# Editing a minibinder against a DUF4304 domain-containing protein

The target is a DUF4304 domain-containing protein from an unclassified Mesorhizobium, with the sequence: MAENEHGRIIASQAKIVLKPAGFRRKGQSRIWIADRGFWLSVVEFQPSSWSKGTYLNVAVHWLWGSLPETITFDRFERIGQFVPFESPAQFLPAVDQMAKKVVEIDQVHRSMFPSVQATAKILVNEIAAGRLRRVGGLPRRGGGRFGW

The starting design is a 79-residue minibinder: DDDDDDDDDDEDFDDFLIKSLAKLKQKAPEFFDLLAEELSKKGSSSVSAALIKAFRKQGRLIRKKLDKQIELLKKKKKQ

The predicted pose of the binder on its target:
Amino acid sequence: MAENEHGRIIASQAKIVLKPAGFRRKGQSRIWIADRGFWLSVVEFQPSSWSKGTYLNVAVHWLWGSLPETITFDRFERIGQFVPFESPAQFLPAVDQMAKKVVEIDQVHRSMFPSVQATAKILVNEIAAGRLRRVGGLPRRGGGRFGW
Amino acid sequence: DDDDDDDDDDEDFDDFLIKSLAKLKQKAPEFFDLLAEELSKKGSSSVSAALIKAFRKQGRLIRKKLDKQIELLKKKKKQ
Repeated sequence: MAENEHGRIIASQAKIVLKPAGFRRKGQSRIWIADRGFWLSVVEFQPSSWSKGTYLNVAVHWLWGSLPETITFDRFERIGQFVPFESPAQFLPAVDQMAKKVVEIDQVHRSMFPSVQATAKILVNEIAAGRLRRVGGLPRRGGGRFGW
Repeated sequence: DDDDDDDDDDEDFDDFLIKSLAKLKQKAPEFFDLLAEELSKKGSSSVSAALIKAFRKQGRLIRKKLDKQIELLKKKKKQ
């Protein structure tokens, strides 16, 4: 019972904050998604194998890309640093704040990608400026590991 | 007394994806044509004519690809 406490706090606080914003939990996972028409807003409360707590990952998934069995994180960002679970009193407001930050980021993405036309202009500008991001459904140039 | 009730029973993930892909299918061919058009306007030295051609090819194929993905999700759901 106590071993699952921080997971229950994550699930309950995410539900309270994200569900009103249109997110749904993907099964029993730590992933929440919202339908934004031609893209999905994606949130992951990523666990650590070393300690109790969570990272916060947000992403955009372009629905015109491949959707065989997994959601791809086409515009990925990790928000802040790992938040350790030390106590319910510490962790509950921290998760609440993380979830509210997701709503803010989602609102920014919704304003950036309000239509297919507006999105096309943004993505083309990023490609032209050499800021390579996954656009979905296009082959990548031959590149190996991207960690230097 | 445990909180084992979950809101994912309202709509499962595969149904959610099927609905989302169906909406996209109506707009997706235009999206890749718009990408190609905007890229052509830039006259970009950082992007090749091959990329413009790839966007237009994807625009022609995307409806069939989405139909296939929707069909696969429907088959998975019914098994």

The site combines a hydrophobic patch around the target's Phe38, Leu63 and Trp64 with a target helical face bearing Val116, Ala120 and Val124, and a target strand carrying Ile33 and Asp35. The binder's first helix makes most of the starting contacts, and its second helix adds others. None of these binders has been made or assayed; structures and binding outcomes alike are computed.

Each mutant is built from, and compared with, the best design so far, called the working design. Residues belong to the binder unless assigned to the target.

## p.Phe32Tyr

The first mutant carries p.Phe32Tyr and is predicted to bind about as tightly as the working design. The first-helix ring still rests against the target's Trp64, and tyrosine adds a hydrogen bond to that residue's backbone. The bond may only repay the cost of removing the hydroxyl from water. Phe32 stays.

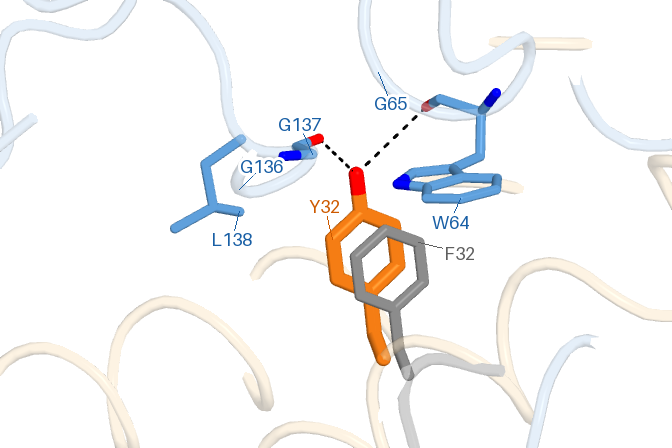
Position 32 with p.Phe32Tyr, the old side chain gray, the new one orange, and target residues including Trp64 and Leu138 blue. Throughout, dashed lines are the polar contacts of just the one model drawn; the text counts only contacts that most of the models share.

## p.Phe16Gln, p.Phe31Leu and p.Leu39Tyr

Carrying p.Phe16Gln, p.Phe31Leu and p.Leu39Tyr, the binder is expected to attach far less firmly. Originally, Phe16 covers the target's Ile33, Asp35 and Leu40, Phe31 lies between the target's Trp64 and helical face, and Leu39 meets the target's Val124. The mutant has no reliable placement. Losing aromatic surface along the first helix may be responsible, but the edits cannot be separated, and all are dropped.

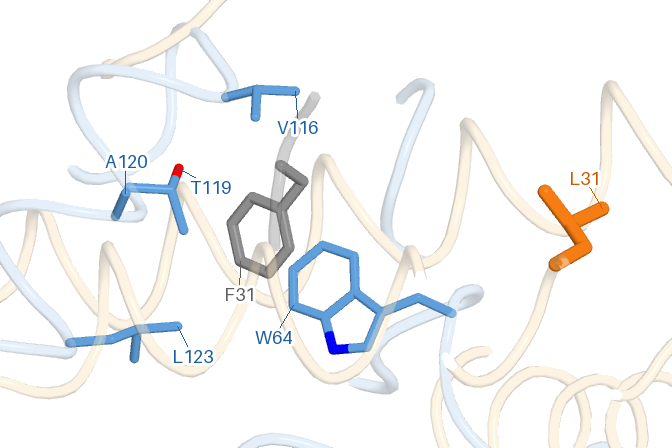
The p.Phe31Leu edit, overlaid on the earlier pose, near the target's Trp64, Val116 and Ala120.

## p.Asp10Pro and p.Glu11Ala

Following p.Asp10Pro and p.Glu11Ala, predicted binding is essentially unchanged. Both positions lie in the acidic N-terminal loop and make no lasting target contact before or after, which probably explains the tolerance. Leu35 newly reaches the target's Leu123, but the pair is not retained.

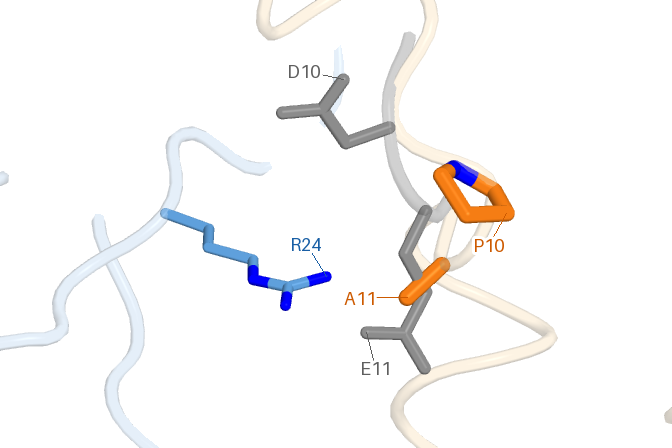
The p.Asp10Pro and p.Glu11Ala edits near the target's Arg24, with the old binder overlaid on the new pose.

## p.Asp10Glu, p.Glu11Ala and p.Gln58Ile

The set p.Asp10Glu, p.Glu11Ala and p.Gln58Ile underperforms the working design in prediction and is discarded. Its binding geometry is uncertain. Since the loop positions have just tolerated change, suspicion falls on the second helix, where Gln58 grazes the target's Trp64 and Gly137. Isoleucine cannot offer glutamine's side-chain hydrogen bonds, although this cause is only inferred.

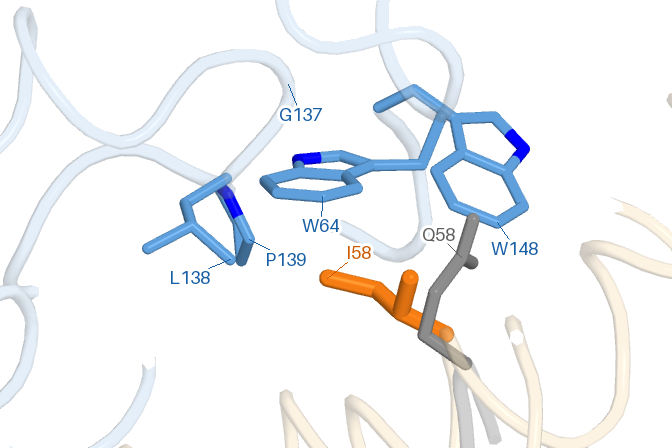
The p.Gln58Ile edit beside the target's Trp64, Gly137 and Leu138.

## p.Phe31Leu, p.Leu34Phe and p.Gln58Phe

Taken together, p.Phe31Leu, p.Leu34Phe and p.Gln58Phe appear to disfavor binding in the model. They shrink the side chain beside the target's Trp64, enlarge the one on the target's Val116 and Gln117, and replace the Gln58 amide with a ring. No dependable complex emerges to show which matters, and none is kept.

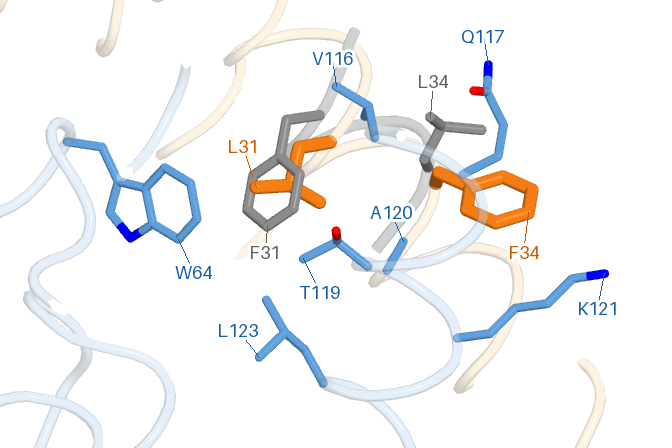
The p.Phe31Leu and p.Leu34Phe edits among the target's Trp64, Val116, Gln117 and Ala120.

## p.Lys23Arg, p.Phe32Leu and p.Ile62Met

Here it is p.Lys23Arg, p.Phe32Leu and p.Ile62Met that are evaluated, giving a looser predicted binder. In the working design, Lys23 forms a salt bridge with the target's Asp35, while Phe32 and Ile62 meet the target's Trp64 from separate helices. Reshaping both tryptophan partners together may disturb the fit, but the mutant's position is too uncertain to tell. The set is dropped.

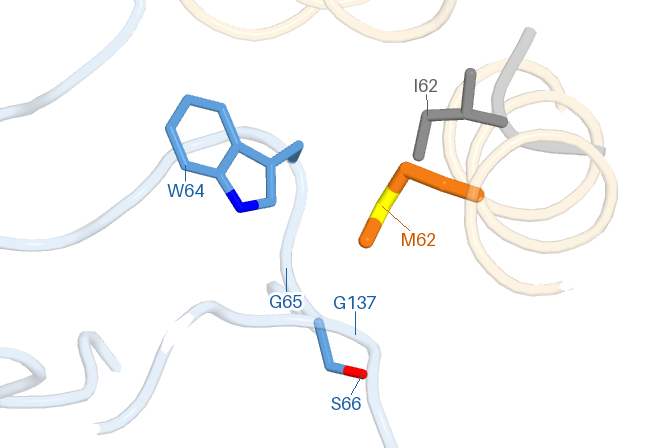
The p.Ile62Met edit, overlaid on the earlier pose, near the target's Trp64 and Ser66.

## p.Leu24Phe

Carrying p.Leu24Phe, the binder is predicted to attach far more firmly. This first-helix position touches the target's Phe38, Leu63 and Trp64 both before and after, and the broad ring probably fills that aromatic patch better than leucine. The binder also shifts: Phe32 and Leu35 reach the target's Leu138 and Leu51 its Arg140, while Phe31 leaves the target's Thr119 and Phe55 its Leu138. This mutant becomes the working design.

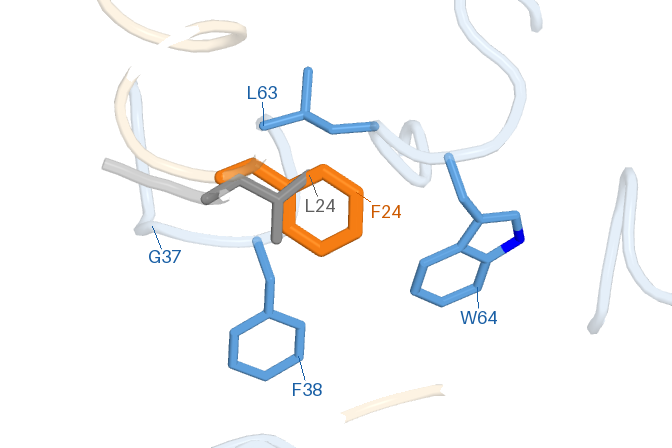
The p.Leu24Phe edit beside the target's Phe38, Leu63 and Trp64.

## p.Glu38Asn and p.Lys42Leu

Following p.Glu38Asn and p.Lys42Leu, the binder is expected to hold the target more tightly. Late in the first helix, Asn38 keeps the target's Lys121 and Val124 but leaves its Ala120. Leu42 gives up lysine's hydrogen bond to the target's Asn125 and stays on its Val124, which Leu35 now also reaches. Uncharged neighbors plausibly suit this valine better. Both edits are carried forward, their separate contributions unknown.

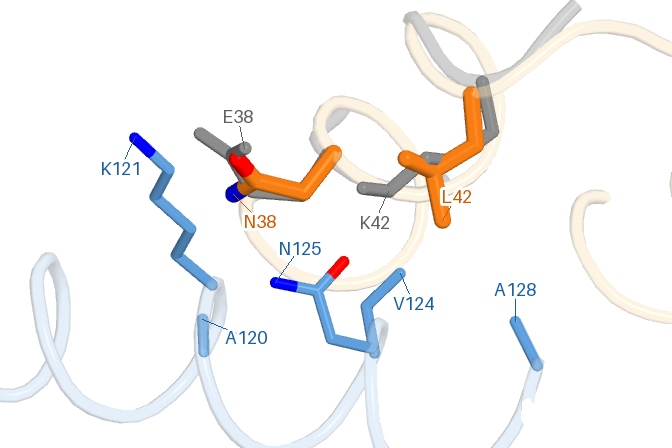
The p.Glu38Asn and p.Lys42Leu edits along the target's Lys121, Val124 and Asn125.

## p.Leu35Ile and p.Leu73Met

The pair p.Leu35Ile and p.Leu73Met falls below the working design in predicted binding and is not kept. Ile35 retains the target's Ala120 and Val124 but loses its Leu138, which Phe55 picks up; Met73, like leucine, touches the target's Pro68. Asn38 also leaves the target's Lys121, and Leu51 its Pro139. Branching nearer the backbone may shorten the reach of residue 35, though that edit is not isolated.

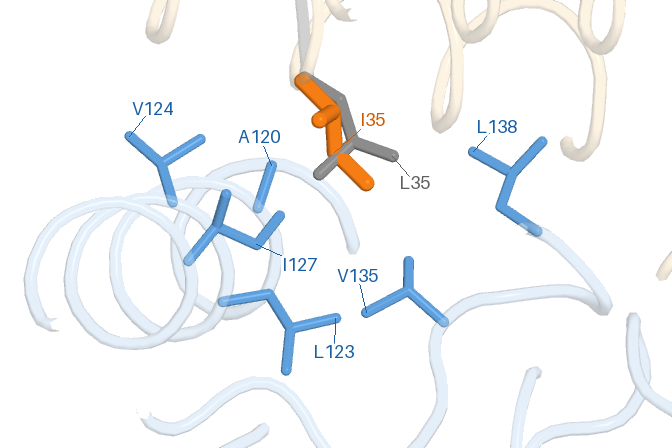
The p.Leu35Ile edit near the target's Ala120, Val124 and Leu138.

## p.Leu17Gln, p.Leu72Phe and p.Lys76Arg

As a group, p.Leu17Gln, p.Leu72Phe and p.Lys76Arg appear to weaken modelled binding and are dropped. Residue 17 trades faint contact with the target's Leu40, Leu63 and Pro68 for equally faint contact with its Glu69 and Ile71. Residue 72 moves from the target's Pro68 to its Glu69, which residue 76 still only brushes. Poorer nonpolar packing around the proline is one possible cause.

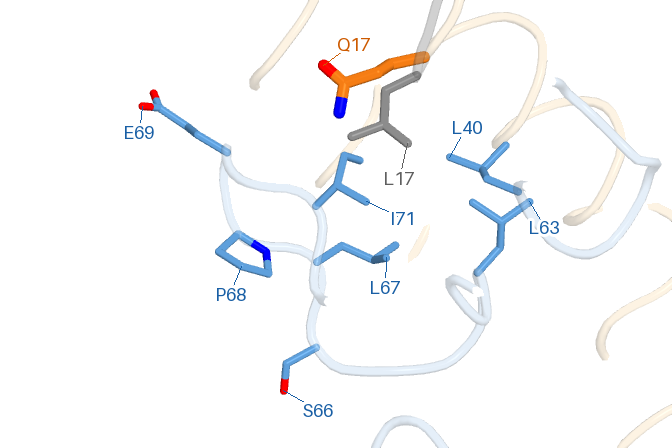
The p.Leu17Gln edit near the target's Leu63, Pro68, Glu69 and Ile71.

## p.Phe31Thr and p.Leu34Gln

It is p.Phe31Thr with p.Leu34Gln that is evaluated next, yielding a far looser predicted binder. Polar side chains replace those covering the target's Trp64, Val116, Gln117 and Ala120. Lost hydrophobic contact may contribute, but without a credible bound arrangement the cause remains open. Neither edit is kept.

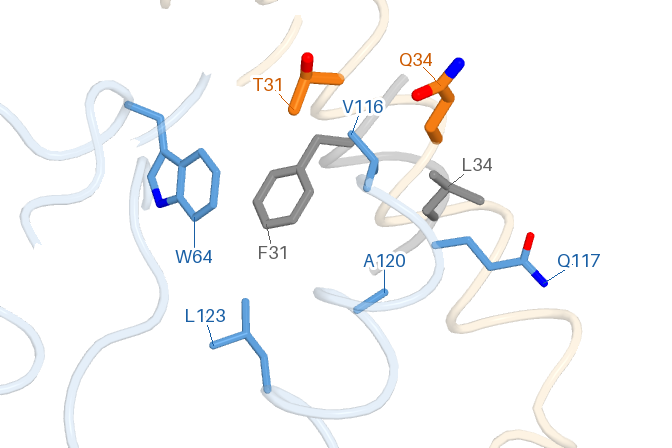
The p.Phe31Thr and p.Leu34Gln edits beside the target's Trp64, Val116 and Gln117.

## p.Phe31Leu, p.Phe55Arg and p.Gln58Ile

Carrying p.Phe31Leu, p.Phe55Arg and p.Gln58Ile, the binder is expected to attach much less firmly, and the set is discarded. Besides shrinking residue 31, it alters the second-helix residues resting on the target's Pro139. Arginine brings charge to a nonpolar contact, a possible penalty that cannot be checked because the mutant's placement is unresolved.

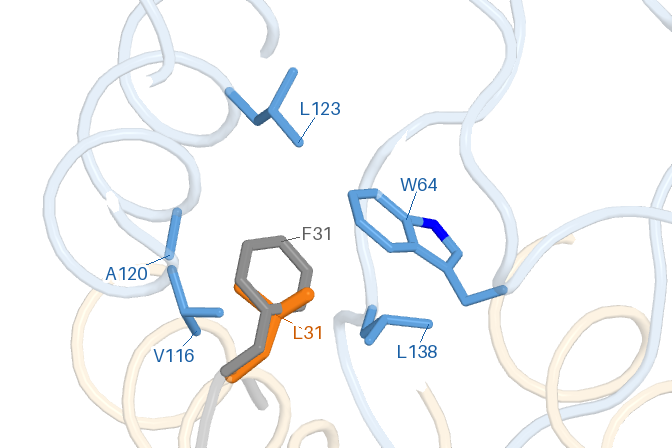
The p.Phe31Leu edit near the target's Trp64, Val116 and Ala120.

## p.Phe31Thr and p.Gln69Thr

Following p.Phe31Thr and p.Gln69Thr, the binder is predicted to hold the target far less tightly. Thr31 keeps the target's Trp64 and Val116 but loses its Ala120. In the second helix, Thr69 exchanges a hydrogen bond to the target's Ser66 backbone for contact with its Pro68 and Trp148. The binder shifts, bringing Phe13 to the target's Arg24 and Arg25 but loosening contact with its Gln117 and Val124. Threonine may be too short to replace the glutamine's bond. The pair is dropped.

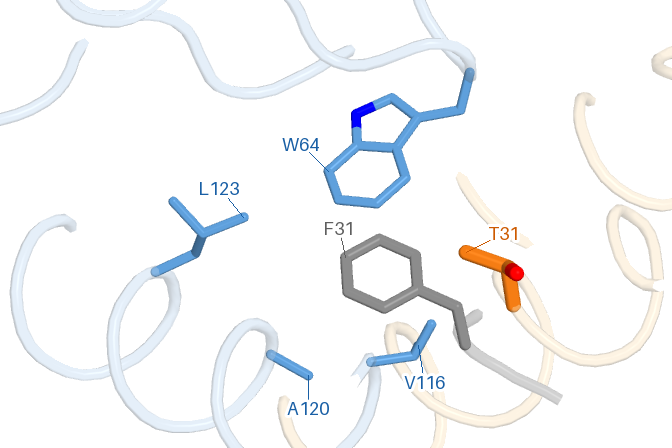
The p.Phe31Thr edit beside the target's Trp64, Val116 and Ala120.

## p.Phe31Thr, p.Phe32Leu and p.Leu34Lys

The set p.Phe31Thr, p.Phe32Leu and p.Leu34Lys outperforms the working design in prediction and replaces it. Each position touches less: Thr31 and Lys34 keep only the target's Val116, and Leu32 only its Trp64. The binder repositions, however, with Asp9 forming a salt bridge to the target's Lys19 and Phe13 reaching its Arg24 and Arg25, while Leu21 leaves the target's Leu63 and Glu30 its Gln117.

Smaller side chains may permit a better overall seating. Yet Thr31 and Leu32 each occur in earlier unfavorable mutants, and the Phe13 contacts also accompany p.Gln69Thr. The gain therefore belongs to the combination, and the contacts explain it only partly.

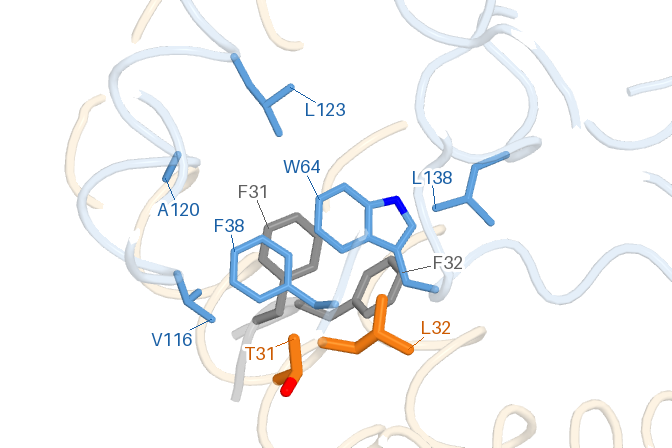
The p.Phe31Thr and p.Phe32Leu edits near the target's Phe38, Trp64 and Val116.

## p.Asp12Gly and p.Lys23Arg

Taken together, p.Asp12Gly and p.Lys23Arg appear neutral for predicted binding and are not adopted. Loop residue 12 stays clear of the target. Lys23 now lacks a stable partner, whereas Arg23 forms a salt bridge with the target's Asp35 and a hydrogen bond to its Gly37 backbone. Loss of the bridge between Asp9 and the target's Lys19 may offset these gains.

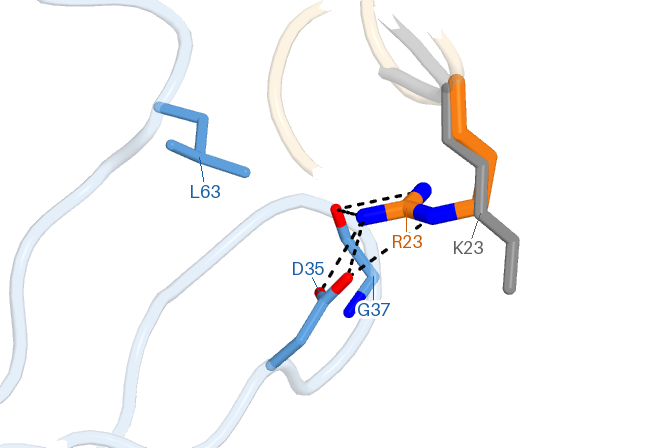
The p.Lys23Arg edit near the target's Asp35 and Gly37.

## p.Ser20Ala

With p.Ser20Ala under evaluation, the result is about as tight a predicted binder as the working design. Alanine still touches the target's Asp35 but cannot make serine's hydrogen bond, and Phe55 moves from the target's Leu138 to its Trp148. The bond seems dispensable, or alanine's preference for helices compensates. Ser20 stays.

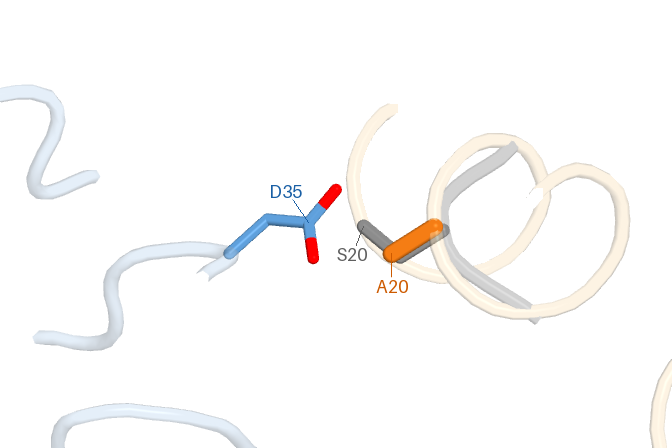
The p.Ser20Ala edit beside the target's Asp35.

## p.Asp8Asn and p.Leu72Val

Carrying p.Asp8Asn and p.Leu72Val, the binder is expected to attach with roughly equal firmness. Loop residue 8 loses its packing and backbone hydrogen bond with the target's Lys19. The shorter Val72 leaves the target's Pro68 and only skims its Glu69. These peripheral contacts apparently contribute little, and the working design stands.

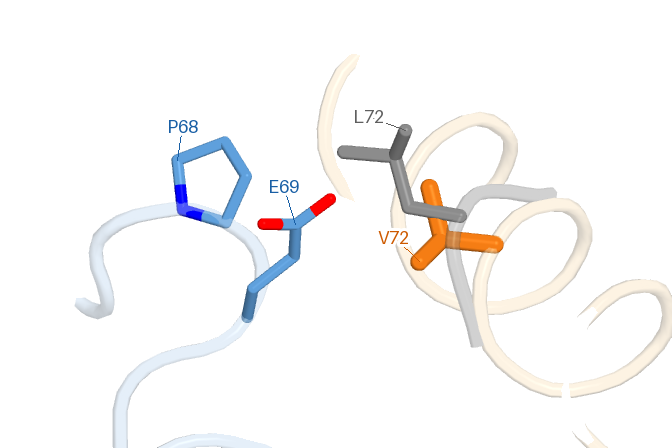
The p.Leu72Val edit near the target's Pro68 and Glu69.

## p.Ser20Thr, p.Gln58Ser and p.Lys65Leu

Following p.Ser20Thr, p.Gln58Ser and p.Lys65Leu, predicted binding is far weaker, and the set is dropped. Thr20 touches the target's Asp35 and Leu63 without serine's hydrogen bond, Leu65 loses a marginal contact with the target's Ser66, and Asp9 loses its salt bridge. Gln58 in the working design hydrogen-bonds to the backbone of the target's Trp64 and Gly65 and rests on its Leu138; Ser58 only grazes that leucine. Since the bond from residue 20 seems dispensable, shortening residue 58 is the likeliest cause, although it is not isolated.

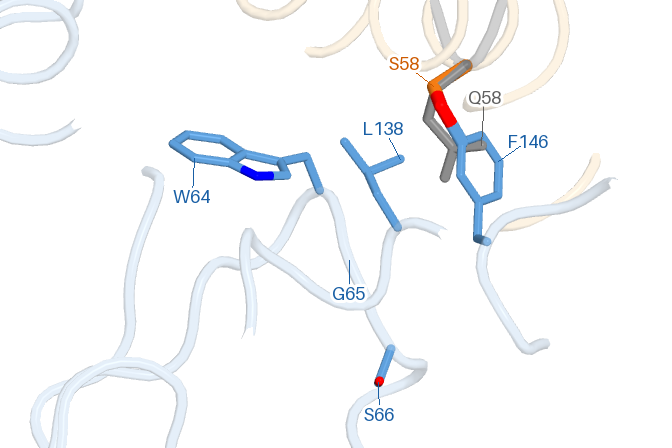
The p.Gln58Ser edit near the target's Trp64, Gly65 and Leu138.

## The final design

The best design combines p.Leu24Phe, p.Phe31Thr, p.Phe32Leu, p.Leu34Lys, p.Glu38Asn and p.Lys42Leu. It has a confidently modelled interface and is predicted to bind far better than the starting design.

Its sequence is: DDDDDDDDDDEDFDDFLIKSLAKFKQKAPETLDKLAENLSKLGSSSVSAALIKAFRKQGRLIRKKLDKQIELLKKKKKQ

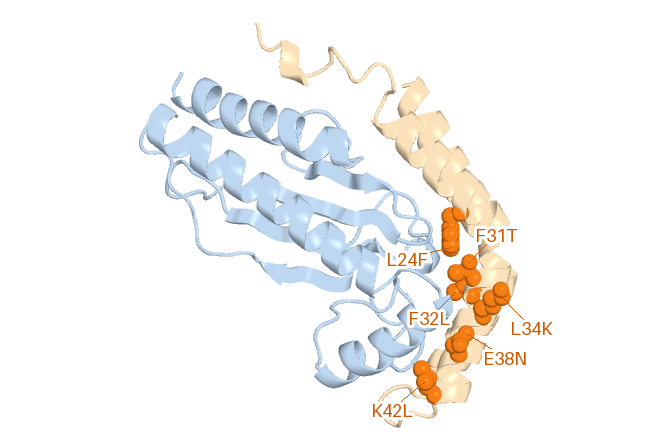
The final complex, with the target pale blue, the binder pale orange and side chains that differ from the start as orange spheres.

## What this target wants from a binder

The predictions favor hydrophobic enclosure of the target's Trp64. The clearest preference is for phenylalanine at binder position 24, which also meets the target's Phe38 and Leu63; Leu32, Leu35, Phe55 and Ile62 complete the enclosure. Along the target's helix from Val116 to Val124, the favored design places leucines at 35, 39 and 42 and an uncharged residue at 38. Phe13 and Phe16 cover the target's Arg24 and Ile33.

The predictions also favor keeping glutamine at 58 and 69, where it reaches the target's backbone. Every mutant replacing either fares worse in the model, though always alongside other edits. Positions 31, 32 and 34 are best treated as a unit, since Thr31 is favored only with Leu32 and Lys34.

Changes to approach cautiously, all on evidence from combined edits, include leucine at 31, isoleucine at 35, and polar replacements for Phe16 or Phe55. Added polar contacts at 23 or 32, and most edits to the N-terminal loop, bring no predicted gain.